How does a small protein hold on to a surface that is both positively charged and greasy? Our site, on the UPF0102 protein SAMN02744040_00713 from Bacillota, is made up of a helix and the neighbouring strands and loops, with lysines scattered among aromatic and aliphatic side chains. Lysine itself poses the problem in miniature, since it offers a partner both a charged tip and a long hydrocarbon stem.

Here is the target: MNNREKGILGEKIASDYLIKNNFKILQKNYKTKYGEIDLIVSKDGKIIFVEVKSRNSLNYGYPSESVNYRKQSKIIYTAKHYILSNNIKNNDFRFDVIEVYLKNKNINHIENAFWGY

And here is the starting design, a minibinder of 73 residues: SKEEAERIIKEFFAARGLDYEKEYRAFLTAPEDDPGMPYYGGEDDDGLTDEDWAQFERNHRILDDLLDYFQQQ

Predicted starting complex, target first:
């Protein structure tokens, strides 16, 4: 399975996890020139921008790899475009990372993984 | 509404002498929707030179100013 196929599978697993946990999917694969947001969801009055990371290893005991500064900046930029384009005035925003371990379909959901506001 | 948001955004760009289509709309769609446009937001290898990154930072500052303007409306 190449990296693109792993990404697609990981996003499906992450999406199913979010729906099961009562998140509403607002948008998938929202793109601008500078960035992409894998999933945009809502729950409890929050809009949550989600980066999905697919992994083949079973890394239960190790710290999660953070999203690097440049990638964070691109995601934040893309989120601002989403907010403007959809006339969103709700200021409860959050950036999460979901790590998907493809071998066993385990999820590591990291809330507030980085900040853009 | 989306129409109101678009009007406000157009006003921002007009007031600053910036091109709404070139400086805002061109950055909303993925390259597959506009095949001639460079795309910097792909996989892990972003391919950005220092010059490309400086341009990104300029565009991000404009977007921040726009958000401030948008909230005042």
């Amino acid at each position: 399975m190449n990296n693109r196929e792993k990404g697609i599978l990981g996003e499906k697993i992450a999406s199913d996890y979010l729906i099961k946990n009562n998140f509403k999917i607002l948008q998938k694969n929202y793109k601008t020139k500078y960035g992409e947001i894998d999933l945009i969801v809502s729950k409890d009055g929050k809009i949550i921008f989600v980066e999905v990371k697919s992994r083949n290893s079973l890394n239960y005991g190790y710290p999660s790899e953070s999203v690097n500064y440049r990638k964070q900046s691109k995601i934040i930029y893309t989120a601002k475009h989403y907010i403007l384009s959809n006339n969103i005035k709700n200021n409860d925003f959050r950036f999460d990372v979901i790590e998907v371990y493809l071998k066993n379909k385990n999820i590591n959901h990291i809330e507030n993984a980085f900040w853009g506001y | 509404s989306k129409e109101e948001a678009e009007r406000i955004i157009k006003e921002f760009f007009a007031a600053r002498g910036l091109d709404y289509e070139k400086e805002y709309r061109a950055f909303l769609t993925a390259p597959e929707d506009d095949p001639g446009m460079p795309y910097y937001g792909g996989e892990d290898d972003d391919g950005l030179t220092d010059e490309d990154w400086a341009q990104f930072e300029r565009n991000h500052r404009i977007l921040d100013d726009l958000l401030d303007y948008f909230q005042q409306q």

Every structure and binding outcome we discuss is a computed prediction, and none has been measured in an experiment.

At the start, the binder's third helix lies along the target helix, setting Phe56, Leu63 and Leu67 against a surface that includes target Tyr77, Lys80 and Leu84. The binder's second helix and the long loop after it cover the region around target Lys33 and Tyr34. Each variant is made from the running best and compared with it.

We begin with D50Q, which is predicted to leave binding about the same. Binder Asp50, in the third helix, only grazes target Arg70, and the glutamine finds no lasting partner. A charge so loosely engaged seems to contribute little, and the starting design remains the running best.

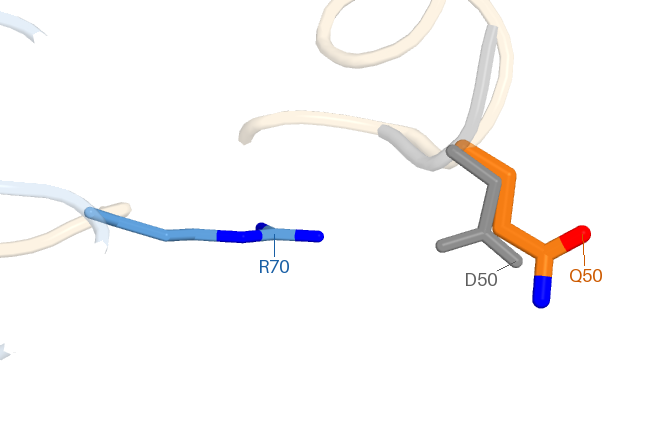
D50Q near target Arg70, with the old side chain in gray, the new one in orange and the target's residues in blue. Throughout, dashed lines are the polar contacts of just the one model drawn; the text follows the consensus of the predictions, so the two can differ.

L48I makes no appreciable difference to the predicted stability of the complex. This leucine in the binder's long loop brushes target Arg70 and Lys74, while isoleucine brushes only Arg70. With so little surface shared, the position of the branch probably matters little, so we keep leucine.

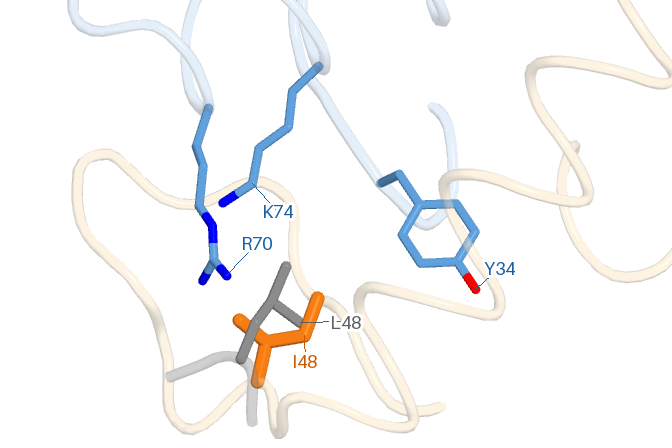
L48I with target Tyr34, Arg70 and Lys74.

A30R is predicted to boost binding greatly. The binder's alanine, just past the second helix, rests against target Lys31. Arginine reaches further, lying against target Tyr30 and His81 and donating a hydrogen bond to the backbone of Lys31. It thus spans a strand and the helix of the target, which plausibly explains the gain.

The pose also adjusts. Binder Phe27 gives up its backbone hydrogen bond with target Lys33 and engages target Tyr77, while binder Tyr24 leaves target His81. We carry A30R forward in the new running best.

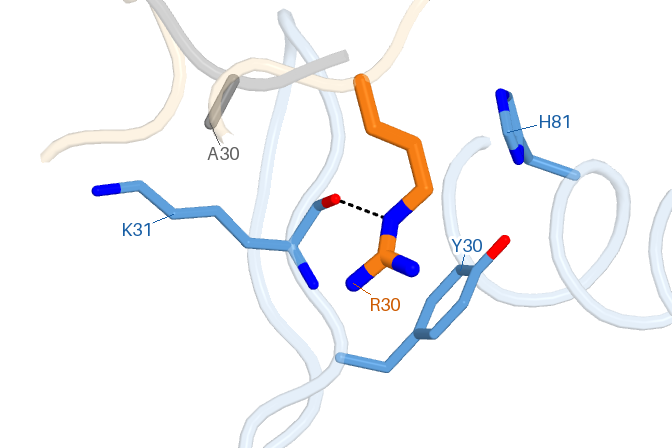
A30R with target Tyr30, Lys31 and His81, the old binder superimposed on the new pose.

With N59H, predicted binding holds steady. Binder Asn59, in the third helix, hydrogen-bonds to target Tyr34. Histidine preserves that bond and leans on the tyrosine, and binder Gln55 bonds to it as well. These additions bring no evident benefit, so asparagine stays.

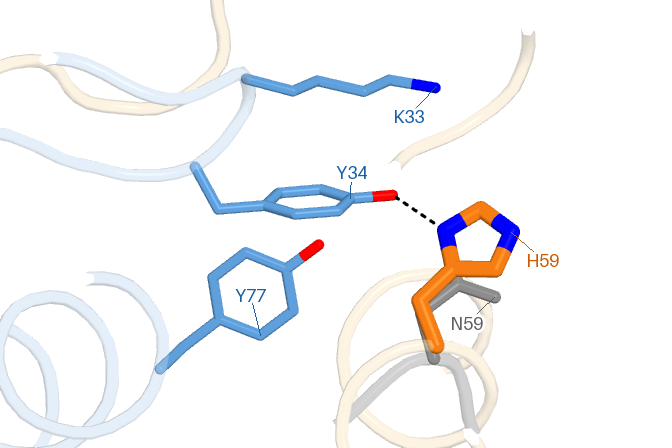
N59H beside target Lys33, Tyr34 and Tyr77.

R30K leaves the modelled complex about as stable as before. Lysine in this binder loop position still lies against target Tyr30 and His81, although the hydrogen bond to the backbone of target Lys31 disappears. We can infer that a long, positively charged side chain reaching those rings matters more than that particular bond. The running best keeps arginine.

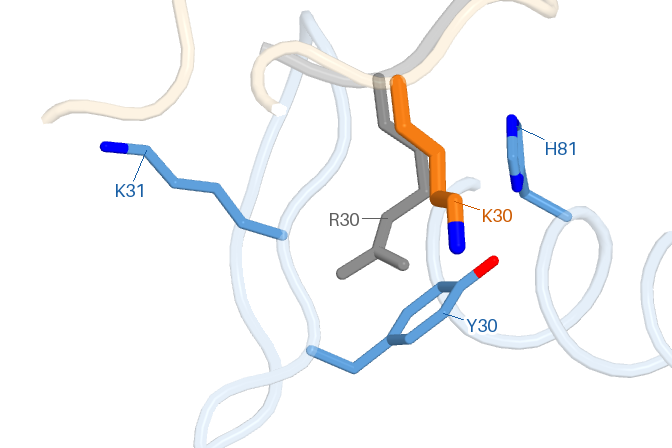
R30K among target Tyr30, Lys31 and His81.

N59E is predicted to diminish binding. On paper it looks attractive: the binder's glutamate retains asparagine's hydrogen bond to target Tyr34, presses against that residue and forms a salt bridge with target Lys33. Elsewhere, however, binder Phe27 loses its hold on target Tyr77. That loss, or the cost of stripping water from a carboxylate where asparagine and histidine both serve, may outweigh the new ion pair. We leave this mutation behind.

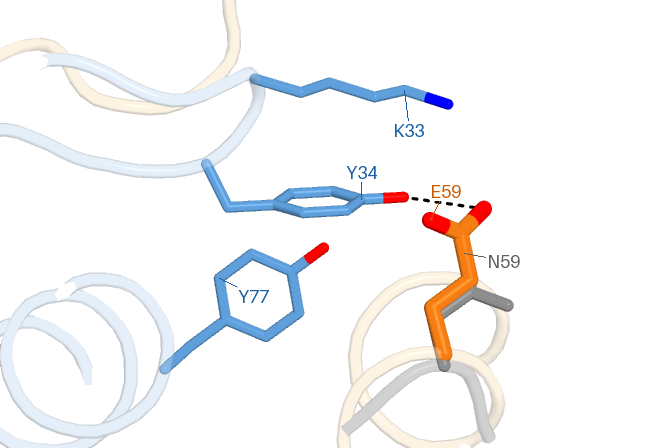
N59E beside target Lys33, Tyr34 and Tyr77.

F27I, in the binder's second helix, is predicted to stabilize the complex. Phenylalanine both rests on target Tyr77 and hydrogen-bonds to it through the backbone, and isoleucine keeps only the bond. Binder Ala26 loses its backbone bond to target Lys33, while binder Leu28 now settles against target Leu84. Perhaps the smaller side chain lets this helix seat more comfortably. F27I joins A30R in the running best.

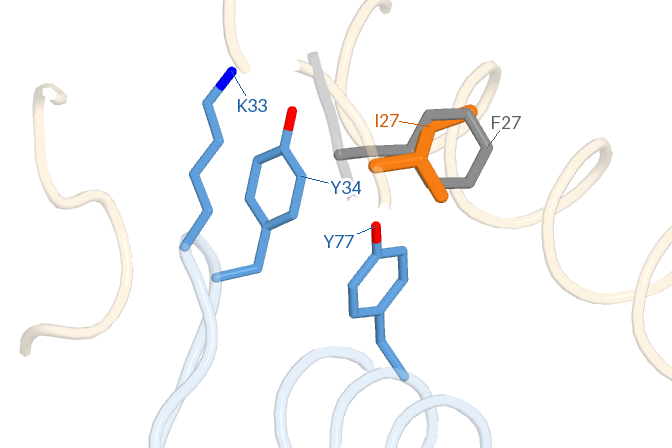
F27I with target Lys33, Tyr34 and Tyr77.

For L63V, the prediction is diminished binding. Binder Leu63 projects from the third helix onto target Tyr77, Lys80 and His81. Valine, a carbon shorter, still meets Tyr77 and Lys80 but falls short of His81, and probably leaves this space underfilled. A new contact between binder Gln71 and target Lys89 does not appear to compensate, and leucine stays.

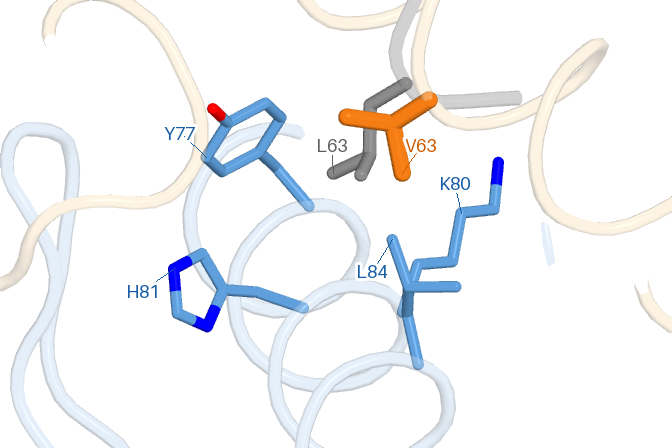
L63V facing target Tyr77, Lys80, His81 and Leu84.

Q73V has essentially no effect on predicted binding. This is the binder's C-terminal residue, and either side chain has only a glancing encounter with target Lys89. Binder Gln71 again comes against that lysine, but the chain end seems indifferent to the swap, and we do not keep it.

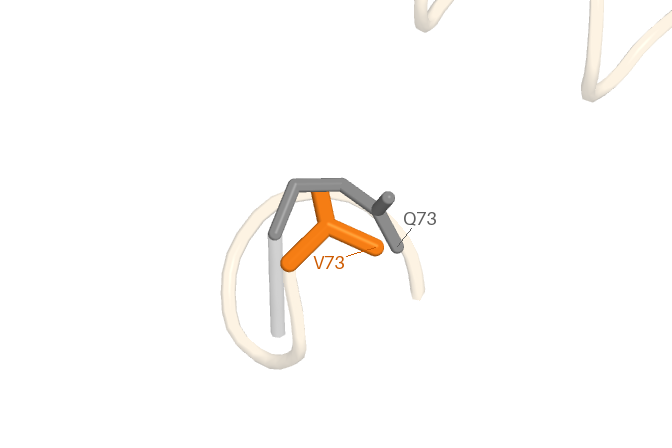
Q73V on the binder, with no target residue near enough to be drawn.

M37D is predicted to destabilize the complex severely. Methionine, in the binder's long loop, lies against target Lys33, and aspartate replaces that contact with a salt bridge. Meanwhile binder Pro31 comes away from target Lys33, binder Tyr39 from target Lys31, and the backbone of binder Gly42 from target Lys74.

The likely reading is that methionine covers the lysine's hydrocarbon stem and helps organize the surrounding loop, which a short, charged side chain cannot do. The running best retains Met37.

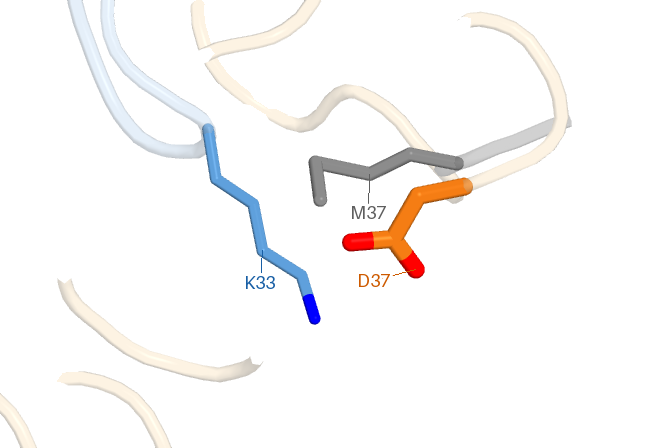
M37D next to target Lys33.

L48Q is predicted to neither boost nor diminish binding. Where the binder's loop leucine only skims target Lys74, glutamine makes a hydrogen bond to it, though binder His60 no longer rests against target Lys80. A peripheral hydrogen bond competes with water and may be worth little. The mutation is set aside.

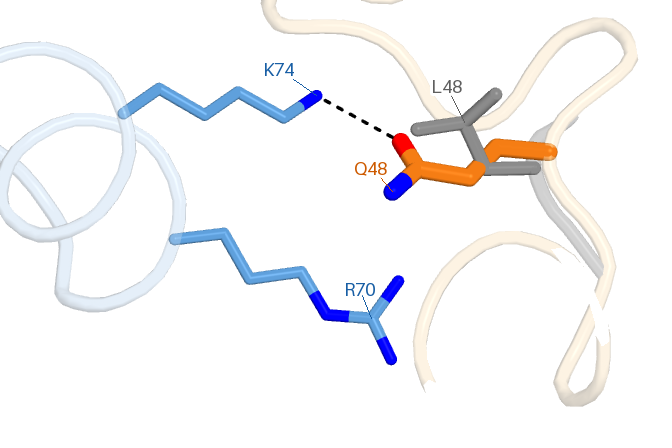
L48Q near target Arg70 and Lys74.

With F56R, we get a predicted destabilization of the complex. The binder's phenylalanine, on the third helix, nestles among target Tyr34, Ser73, Lys74 and Tyr77. Arginine stays against Tyr34 and hydrogen-bonds to Ser73, but lets go of the rest. Other contacts rearrange too, with binder Leu28 leaving target Leu84. This niche appears to suit a neutral ring, and a positive charge near target Lys74 may add repulsion. We keep phenylalanine.

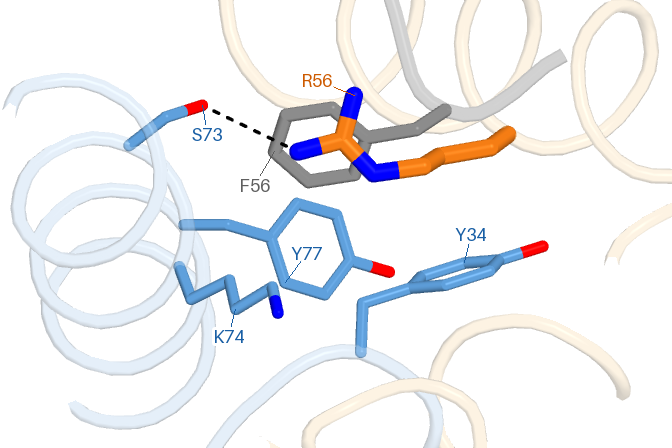
F56R among target Tyr34, Ser73, Lys74 and Tyr77.

D44P leaves predicted binding much where it was. Binder Asp44, in the long loop, hydrogen-bonds to target Asn68 and also touches target Arg70 and Lys71. Proline maintains none of this, and the backbone bond from binder Gly42 to target Lys74 goes too. The contacts do not explain why so much can be lost so cheaply. The running best is unchanged.

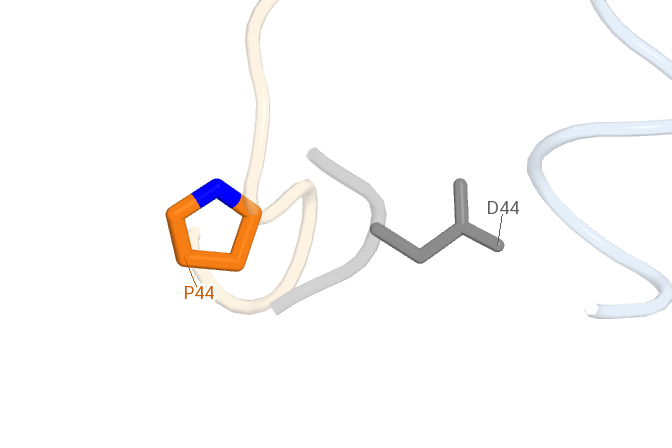
D44P, with the old binder superimposed on the new pose and no target residue near enough to be drawn.

Y40F is neutral for the predicted stability of the complex. In this binder loop position, either ring lies against target Lys33 and Tyr34, and the backbone hydrogen-bonds to target Lys33 and Lys74 in both cases. The hydroxyl therefore looks dispensable, although we continue with tyrosine.

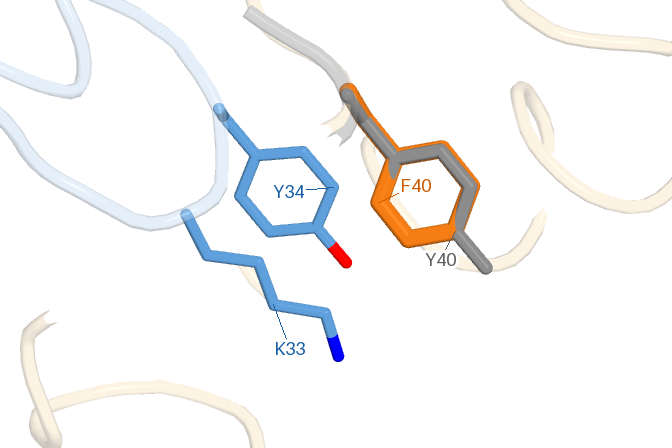
Y40F alongside target Lys33 and Tyr34.

L63F is predicted to diminish binding sharply. The binder's phenylalanine touches target Tyr77, Lys80 and His81, as leucine does, and extends to target Leu84. But binder His60, a helical turn away, loses its packing against target Lys80, which suggests that the rigid ring crowds the helices. Taken with the valine result, this points to a space that fits leucine's size and shape, and we retain it.

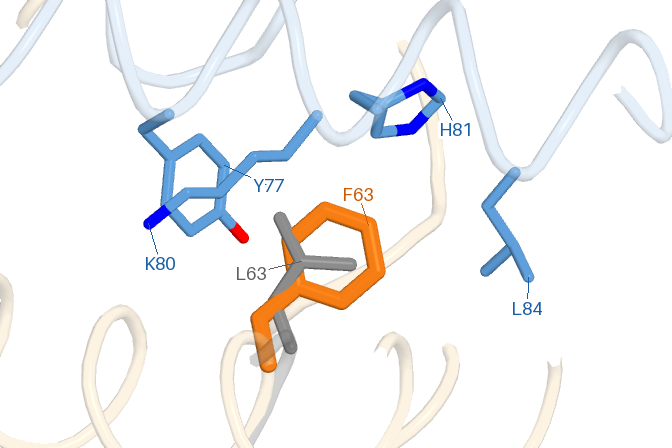
L63F facing target Tyr77, Lys80, His81 and Leu84.

L28T, in the binder's second helix, is expected to destabilize the complex. The backbone hydrogen bond to target His81 survives, but the shorter, more polar threonine gives up leucine's contact with target Leu84. New interactions appear elsewhere, including a salt bridge from binder Asp45 to target Arg70, while binder Asp64 sits less closely against target Lys80. The lost hydrophobic contact is a likely cause, and Leu28 remains in the binder.

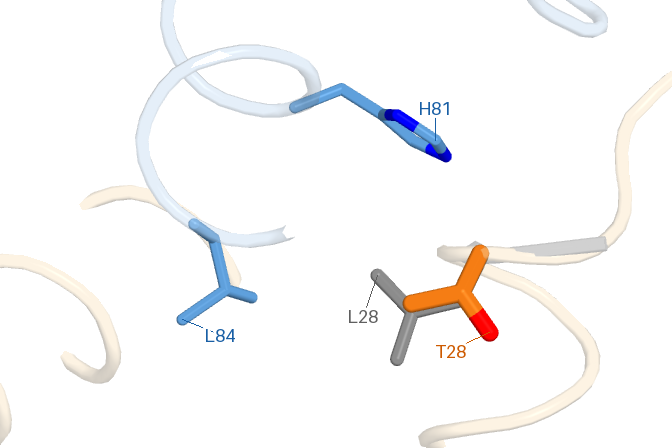
L28T with target His81 and Leu84.

G42Q yields no real change in predicted binding. The binder's loop glycine hydrogen-bonds through its backbone to target Lys74, whereas glutamine hardly meets that lysine. As with D44P, this bond seems expendable. We stay with glycine.

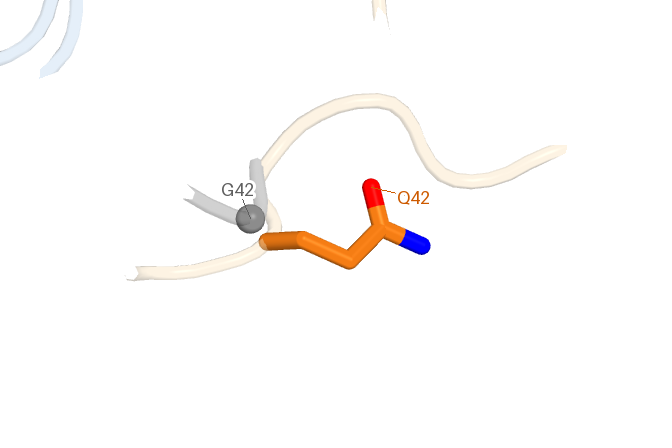
G42Q on the binder, with no target residue close enough to appear.

L48I, now on the F27I/A30R background, again leaves the predicted stability about the same. The binder's leucine makes faint contact with target Lys74, and isoleucine makes faint contact with target Arg70 instead. This loop position still appears marginal to the interface, and the mutation is not adopted.

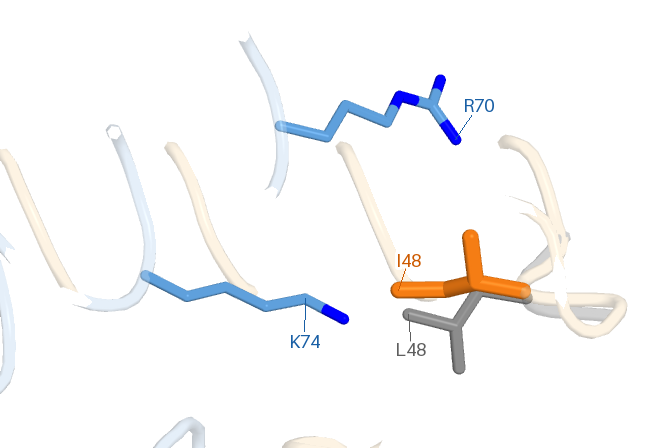
L48I near target Arg70 and Lys74.

The best design overall is therefore F27I/A30R. It is predicted to bind far better than the start, and its interface is modelled with confidence.

Its sequence is: SKEEAERIIKEFFAARGLDYEKEYRAILTRPEDDPGMPYYGGEDDDGLTDEDWAQFERNHRILDDLLDYFQQQ

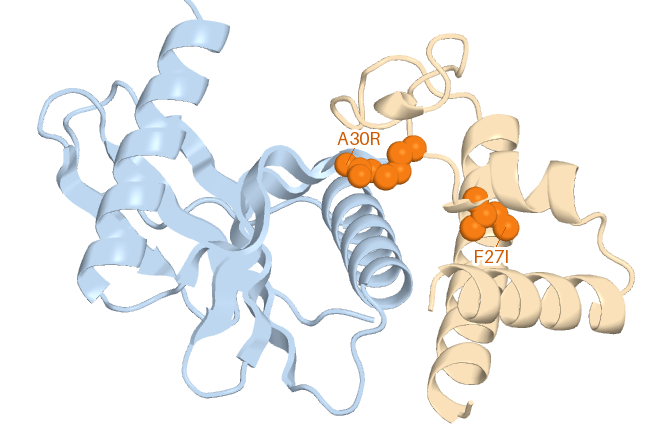
The whole final complex, with the target in pale blue, the binder in pale orange and the side chains of F27I/A30R as orange spheres.

So what does this target want from a binder? The predictions favor a long, positively charged side chain at binder position 30, either arginine or lysine, reaching target Tyr30 and His81. In the binder's second helix, they prefer isoleucine to phenylalanine at position 27, and a leucine at 28 that can meet target Leu84. In the third helix, they favor an aromatic ring at 56, between target Tyr34 and Tyr77, and leucine at 63, with asparagine or histidine at 59 to bond to target Tyr34. In the long loop, they favor methionine at 37 against target Lys33 and accept either tyrosine or phenylalanine at 40. Binder positions 42, 44, 48, 50 and 73 tolerate the substitutions tried.

The predictions argue against shrinking or enlarging binder Leu63, making position 28 small and polar, or putting arginine in place of the ring at 56. They also warn against adding an acid simply because a lysine is nearby, since acids at binder positions 37 and 59 each pair with target Lys33 and are each predicted to diminish binding. For all its positive charge, this surface is modelled to reward well-fitted packing more than those extra salt bridges.